Student: The target is a DUF3224 domain-containing protein from Micromonosporaceae.

Target sequence: MTERATGTFTTAFEPLTSDDETIGRMRVRKTISGDLTGSGVAEMMSVGTAVEGSAGYVAIDRITGTLGGRQGSFVLQHFGLMARGQGTLTVSVVPDSGTGELTGLTGFFDIVNENGVHTYTFDYELS

Starting minibinder: SVEEVEREAVDLSREYGGPSSGRPIARARRLAEALRKLPNPEPYVELFRELLDMVRESDASNEEKFKLLASVIEFLSYKVYNFYR

A model of the two together, with the target as the first chain:
Amino acid sequence: MTERATGTFTTAFEPLTSDDETIGRMRVRKTISGDLTGSGVAEMMSVGTAVEGSAGYVAIDRITGTLGGRQGSFVLQHFGLMARGQGTLTVSVVPDSGTGELTGLTGFFDIVNENGVHTYTFDYELS
Amino acid sequence: SVEEVEREAVDLSREYGGPSSGRPIARARRLAEALRKLPNPEPYVELFRELLDMVRESDASNEEKFKLLASVIEFLSYKVYNFYR
């Protein structure tokens, strides 16, 4: 049965070093509210190109908290591409990353960021 | 302001990068140009200032600070496209 969680989160950023100066690294800490309540810590890698507005990023994001009354943790993987200012982003649960009451969690995370306000929709299933 | 964060990024690039500072300076100036075109740059300006302050105040070596600065400029350069959510 597919369920939907909605809410908001805030972010804090910490730059990280990389041996390849063309690769950006950032740690992102999230405080998450709503149907999913808890915290997240992500590490991000990114690269820009010689073409303005063309870039890529990946991230691994570990979430700990309560989802629809179920407590546990899980991992999200971000895969983002931007082509000359037009971007796509997929954020999905890493298979079998759920722990505790979230064991067997699958799903996709959708994020809208308007003026620094992060709103999410998480469509998920438990098996 | 955009002018303040641009100036700080340029100054830090020179301090940490020395003879290698040309590329991050060029990138910082291009970022500032992009910020000036936005209808509401203030959230990005504040984030840029915050991250520049973190780099400047860190206990890292100048070589490490130069790498951190590169990550900050890179991040902001695409944050303005709402790429990172």

Tutor: All structures and binding changes here come from a computational model judging predicted interfaces, not from measurement.

Student: The first trial is F66D + L68I + R85Q. Binder F66 grazes target E21, L68 rests on target P15, L16 and T17, and R85 on target L89 and I111. What happens?

Tutor: Predicted binding is greatly reduced. Q85 keeps its partners, but D66 has none, I68 loses target L16, and binder K67 loses its salt bridge to target D19. The hold on that target loop seems to loosen.

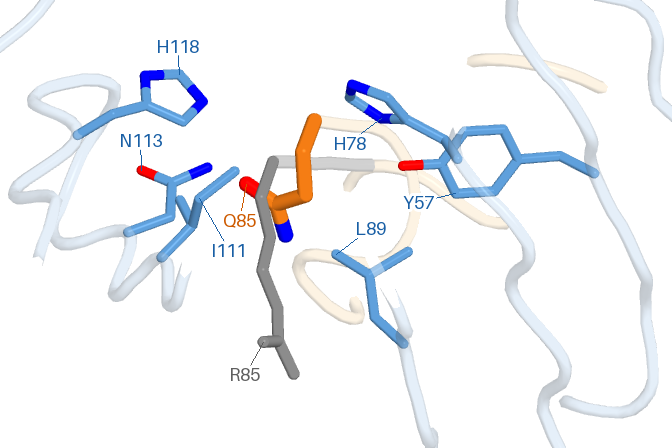
R85->Q near target L89, I111 and N113, with the old side chain gray, the new one orange and target residues blue. These views use one predicted model apiece and draw its polar contacts as dashes; the discussion ignores those that don't recur across predictions.

Student: What about F75->Y + N82->L? Binder F75 sits against target F13, M26 and M44, and N82 hydrogen-bonds to target N113.

Tutor: The pair is predicted to weaken binding sharply. Y75 keeps the same neighbors, L82 trades the hydrogen bonds for contact with target M82, and the binder shifts. A hydroxyl may suit that greasy patch poorly, though either swap could be responsible.

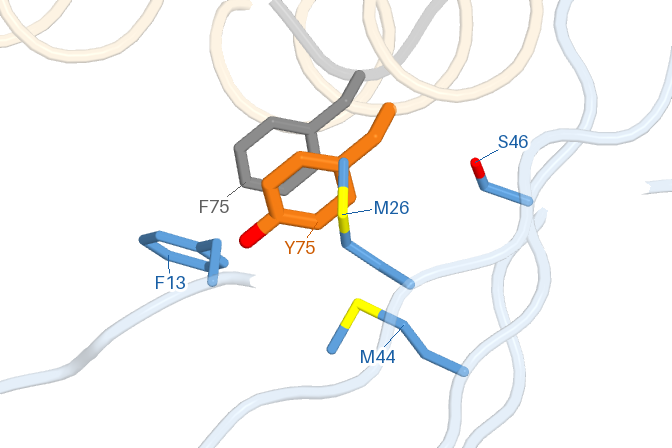
F75->Y among target F13, M26 and M44.

Student: And L68->A + K79->R? Binder L68 covers target P15 to T17, while K79 only brushes target F13, N113 and H118.

Tutor: This is predicted to bind much worse. R79 gains contact with target F13 and a hydrogen bond to H118, but A68 hardly reaches the loop. Losing leucine's nonpolar bulk probably outweighs those gains.

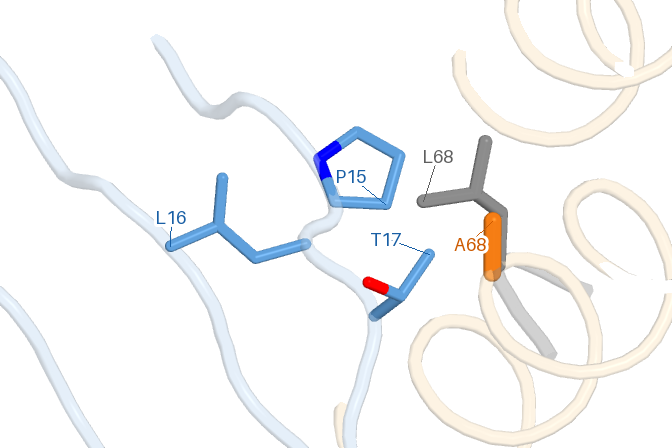
L68->A beside target P15, L16 and T17.

Student: Suppose F75->Y + N82->L returns with M54->E, where binder M54 skims target F13, E14 and P15?

Tutor: It is far less likely to bind, by the model. E54 adds no firm contact, L82 leans on target Y57 and M82, and the binder shifts again. The shared pair is the likely cause.

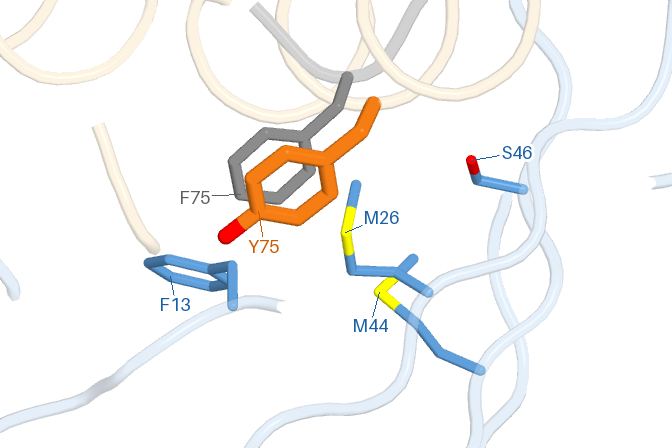
F75->Y with target F13, M26, M44 and S46.

Student: Next is L51->M + F66->W + Y81->R. Binder L51 touches target F13, F66 grazes target E21, and Y81 hydrogen-bonds to target E52 while lying against G53, M82 and G85.

Tutor: Predicted binding drops steeply. M51 adds target P15 and M26, and R81 forms a salt bridge with E52 but loses both glycines. W66 remains peripheral, yet binder K67 lets go of target D19, as in the other trial changing position 66, so that position may matter indirectly.

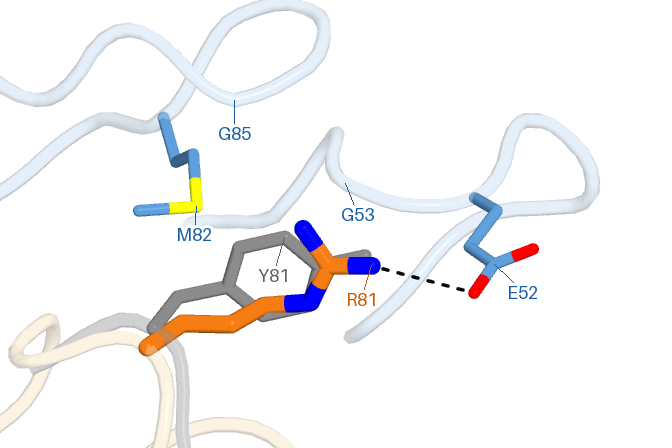
Y81->R near target E52, G53, M82 and G85.

Student: How about R23->L + L68->K + F75->Q? Binder R23 just reaches target T22, while L68 and F75 cover the patches around target P15 and M26.

Tutor: These are predicted to weaken binding severely, and the model cannot place the binder with confidence. There are no reliable contacts to read, but making two hydrophobic anchors polar is a plausible cause.

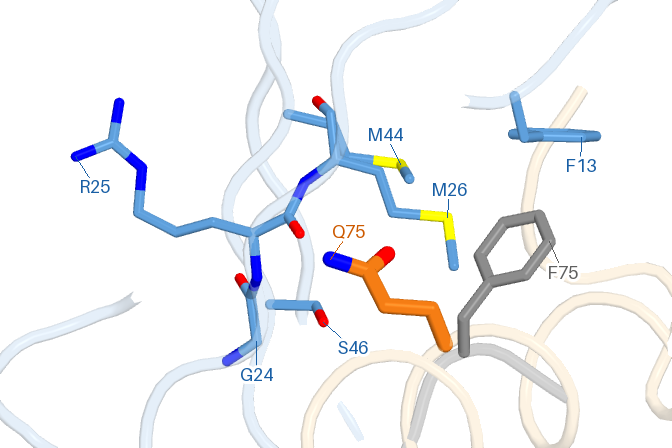
F75->Q with target F13, M26 and M44.

Student: And L52->M + M54->Q? Binder L52 has no lasting target contact, and M54 lies lightly by target F13 to P15.

Tutor: Predicted binding is essentially unchanged, so the starting design remains the template. Q54 hydrogen-bonds to the target F13 backbone, and M52 stays out of contact. Small gains and losses elsewhere may cancel.

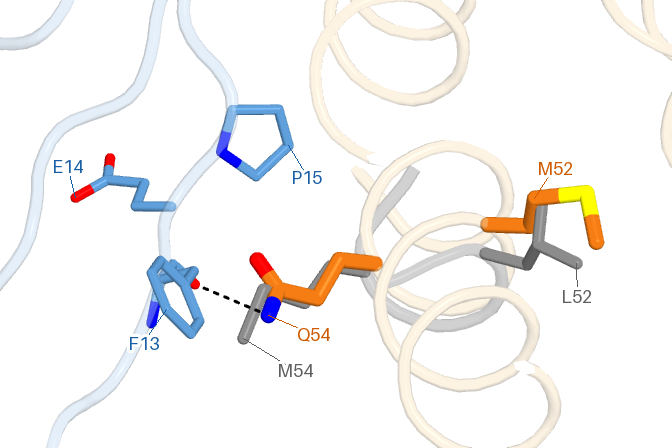
M54->Q and L52->M, shown with target F13, E14 and P15.

Student: Now M54->Q + A70->R + Y78->L. Besides the light contact at 54, binder A70 grazes target E21, and Y78 lies on target G48, G53, A55 and M82.

Tutor: This is predicted to bind better and becomes the template. Q54 again bonds to target F13, R70 reaches the target S18 backbone and E21, and L78 settles on target S46, A55 and Y57. Since M54->Q made little difference before, arginine's reach or leucine's compact fit probably helps more.

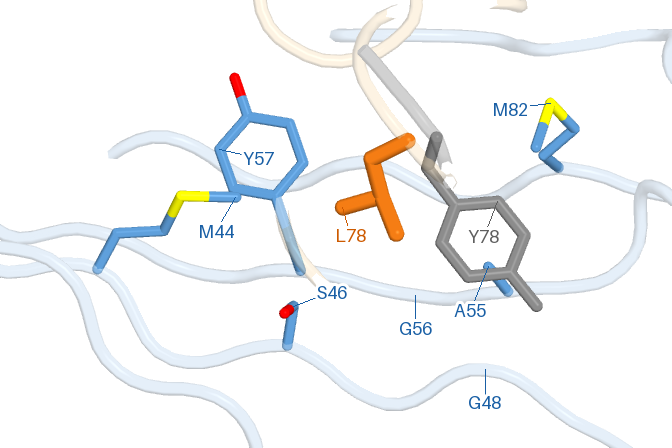
Y78->L near target S46, G48, A55 and Y57.

Student: What of R30->N + S71->H + Y81->K? Binder R30 now engages target T49 and E52, S71 hydrogen-bonds to the backbone of target L16 and R25, and Y81 lies by target E52 and M82.

Tutor: Predicted binding is reduced. N30 loses contact, H71 keeps the R25 bond but not the L16 one, and the binder moves. Histidine may be too bulky where serine fits. K81 pairs with target E52, but again that salt bridge brings no rescue.

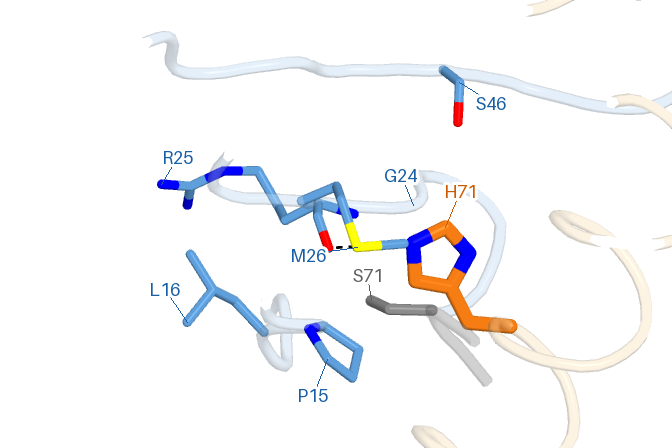
S71->H among target L16, G24, R25 and M26.

Student: Then Q54->I + F83->L? Binder Q54 bonds to target F13, and F83 nestles among target A55, G56, Y57, G80, L81 and M82.

Tutor: It is about as likely to bind, by the model, and the template stays. I54 rests on target P15, and L83 keeps every partner except G56. Leucine seems large and greasy enough for this pocket.

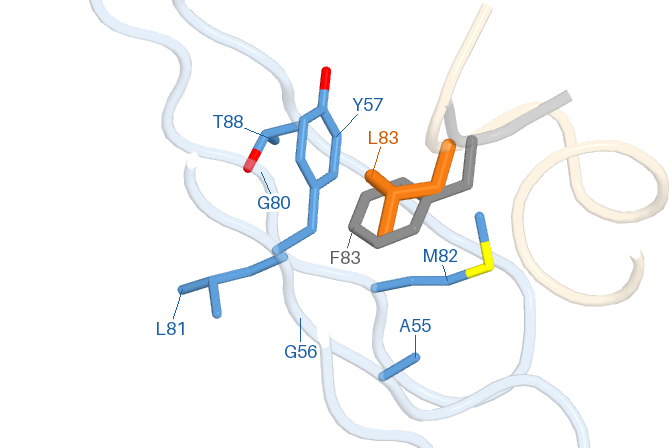
F83->L among target A55, Y57, G80, L81 and M82.

Student: What about R23->K + E74->I? Binder R23 touches target T22 and bonds to the E21 backbone, and E74 bonds to the target G48 backbone.

Tutor: The pair is predicted to strengthen binding and is carried forward. K23 forms a salt bridge with target E21, while I74 lies against target T22, I23 and G24. Both the charge pairing and the nonpolar cover could help, especially as a negative charge leaves the vicinity of an acidic loop.

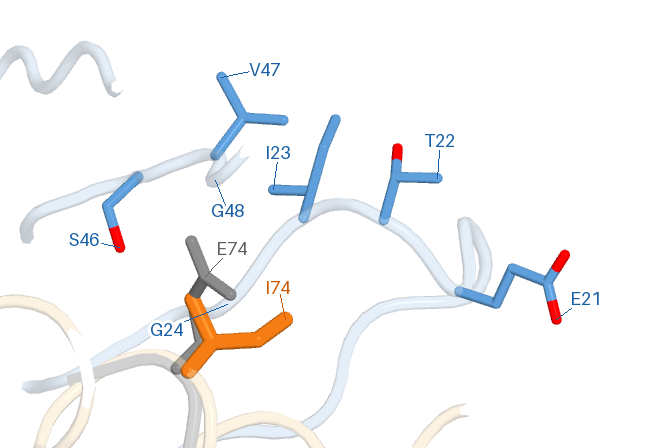
E74->I near target T22, I23, G24 and G48.

Student: And L51->A + Y84->E? Binder L51 touches target F13, and Y84 lies on target M44, S46 and Y57, hydrogen-bonding to S46.

Tutor: That is predicted to bind worse. A51 no longer reaches the target, and E84 keeps M44 and Y57 but loses S46. Both swaps remove hydrophobic surface, and a charge beside M44 is probably costly.

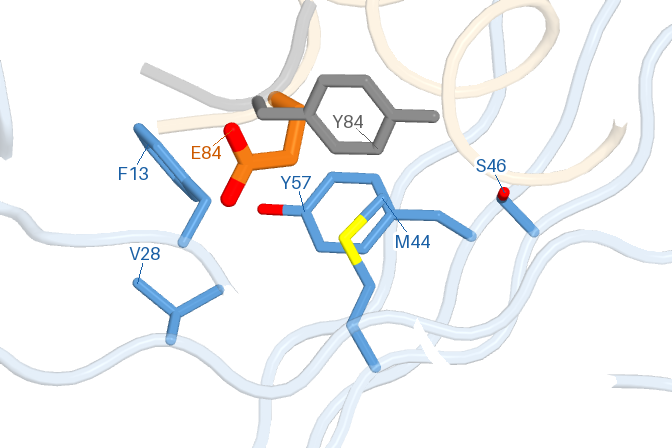
Y84->E with target M44, S46 and Y57.

Student: How does F75->W + F83->N fare? Binder F75 covers the patch at target M26, and F83 fills the pocket by target Y57.

Tutor: It is less likely to bind, by the model. W75 keeps the same partners, but N83 abandons the pocket and only brushes target N113. The vacancy is the clearer explanation, leaving tryptophan's own effect uncertain.

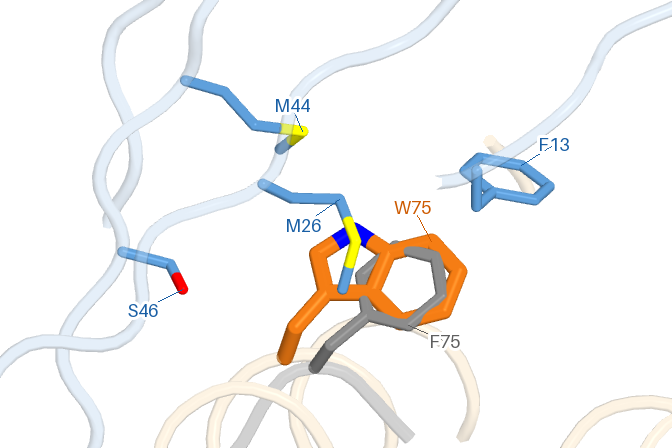
F75->W among target F13, M26 and M44.

Student: Next comes Y81->Q + N82->G. Binder Y81 contacts target E52, G53, M82 and G85, and N82 bonds to the target N113 backbone.

Tutor: Predicted binding is improved, making this the template. Q81 hydrogen-bonds to the target G53 backbone, while G82 has no lasting contact. Elsewhere, binder L51 gains target M26, and binder R85 forms a salt bridge with target D110. Glycine's flexibility may let the tail settle, though the swaps cannot be separated.

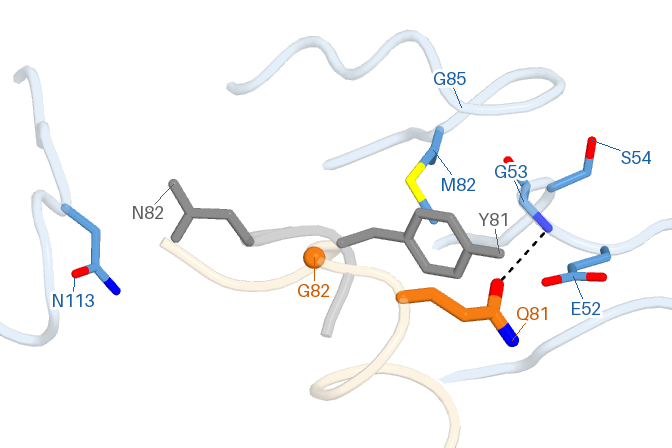
Y81->Q and N82->G near target E52, G53, M82 and N113.

Student: What about L68->N + I74->H + F83->Q? Binder L68 covers target P15 to T17, I74 covers target T22 to G24, and F83 occupies its pocket.

Tutor: This is predicted to bind far worse. N68 bonds to the target T17 backbone, H74 bonds to target G24 and S46, and Q83 retains only target Y57 and M82. The new hydrogen bonds apparently cannot repay the lost hydrophobic packing.

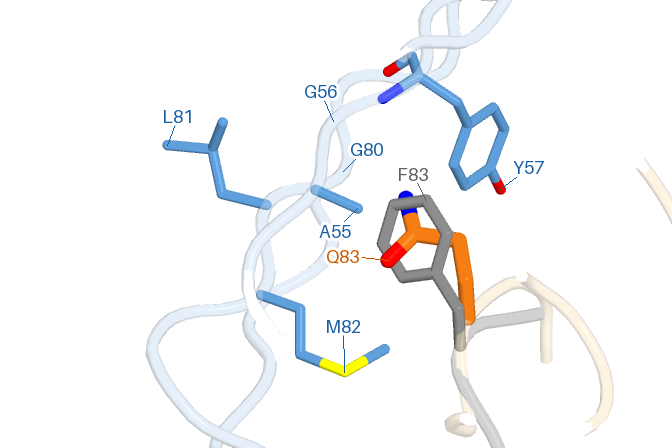
F83->Q with target A55, Y57, L81 and M82.

Student: And V55->M + R70->H + F75->Y? Binder V55 skims target P15, R70 holds target S18 and E21, and F75 meets target F13, M26 and M44.

Tutor: Together they are predicted to weaken binding. M55 makes no lasting contact, H70 loses the S18 bond, and Y75 keeps its neighbors. Tyrosine now disappoints without N82->L, but the shorter reach at 70 could also explain it.

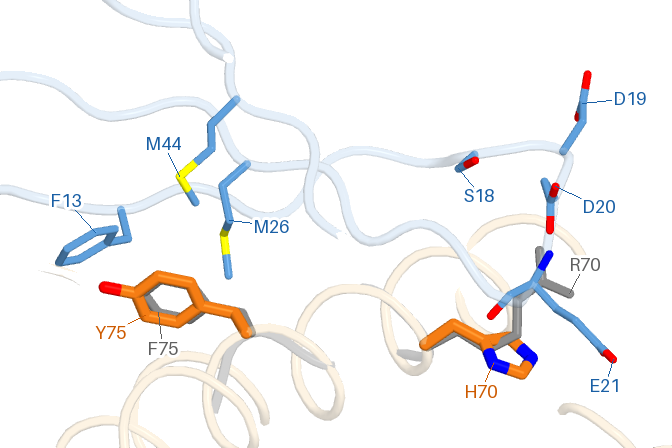
F75->Y and R70->H with target F13, S18, E21 and M26.

Student: Then Q54->S + I74->R + K79->R? Binder Q54 bonds to target F13, I74 lies along target T22 to G24, and K79 grazes target F13.

Tutor: Predicted binding falls. S54 loses its hydrogen bond, and R79 leans on target F13. R74 bonds to the backbone of target E21 and T22 but leaves I23 and G24. Since Q54->I gave up the same bond without evident cost, lost packing at 74 seems the likelier cause.

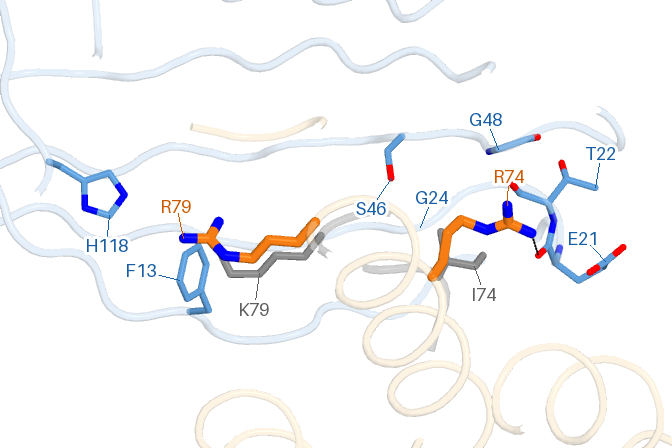
I74->R and K79->R near target F13, E21, T22 and G24.

Student: How about K67->R + F75->E? Binder K67 touches target T17 and pairs with D19, and F75 sits on its hydrophobic patch.

Tutor: The design is less likely to bind, by the model. R67 loses the salt bridge despite keeping its charge. E75 bonds to target S46 but loses F13, and placing a carboxylate against two methionines is probably unfavorable.

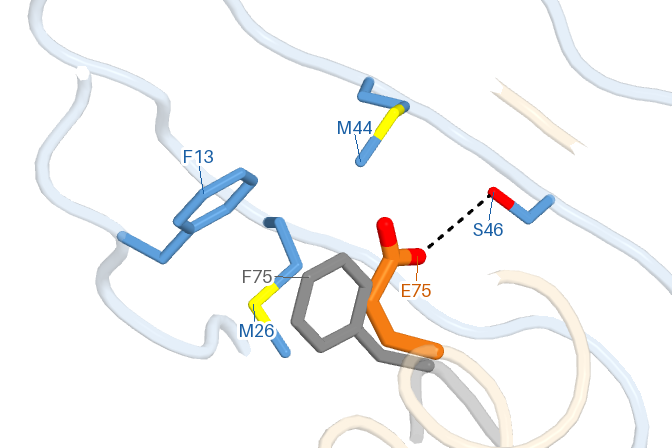
F75->E among target F13, M26, M44 and S46.

Student: And R27->I + Q81->Y + F83->V? Binder R27 brushes target E21, Q81 bonds to target G53, and F83 spans the pocket from target A55 to M82.

Tutor: It is predicted to bind worse. I27 makes no lasting contact, Y81 trades the backbone bond for packing on target E52, G53 and A55, and V83 loses target A55 and G56. Valine may be too short where leucine suffices, though restoring tyrosine could also contribute.

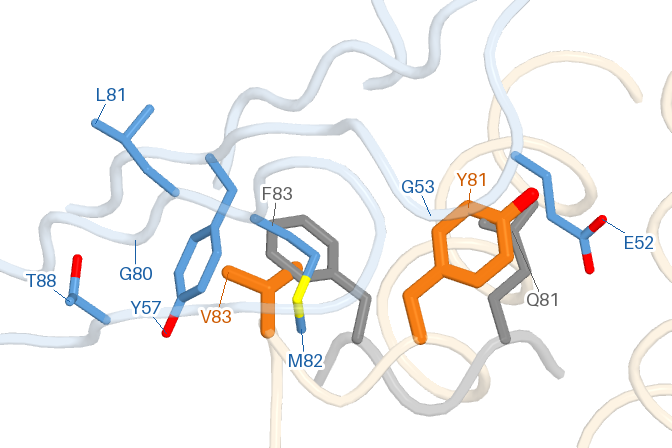
F83->V and Q81->Y near target E52, G53, Y57 and M82.

Student: Which design comes out best, and what does this target want?

Tutor: The best carries R23->K + M54->Q + A70->R + E74->I + Y78->L + Y81->Q + N82->G. It is predicted to bind far better than the start, with a confidently modelled interface.

Final sequence: SVEEVEREAVDLSREYGGPSSGKPIARARRLAEALRKLPNPEPYVELFRELLDQVRESDASNEEKFKLLRSVIIFLSLKVQGFYR

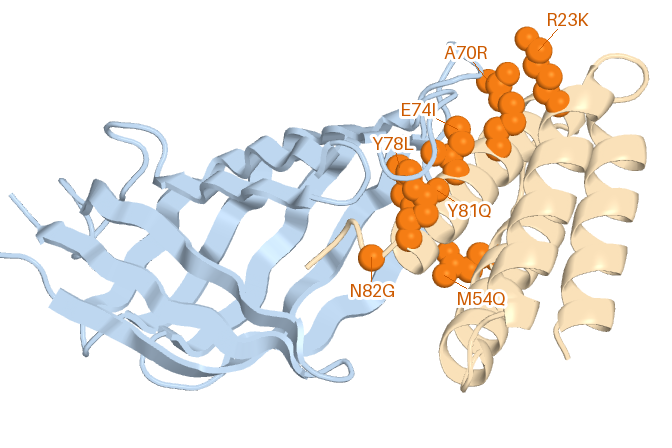
The final complex, with the target pale blue, the binder pale orange and side chains that differ from the start as orange spheres.

Tutor: The predictions favor hydrophobic anchors along the binder's fourth helix and tail: L68 on target P15 to T17, I74 on target T22 to G24, F75 on target F13, M26 and M44, and phenylalanine or leucine at 83 in the pocket by target Y57. Binder L51, L78 and Y84 extend that surface.

Around it, they favor positive side chains facing acidic ones, with binder K23 and R70 at target E21, K67 at target D19 and R85 at target D110. They also favor a small S71 and a neutral Q81 bonding to target backbone, followed by a flexible G82.

They disfavor making the anchors very small, polar or charged, even for an extra hydrogen bond, as well as enlarging F75 or placing a positive charge at 81. Because the swaps come in groups, each single-position preference remains an inference.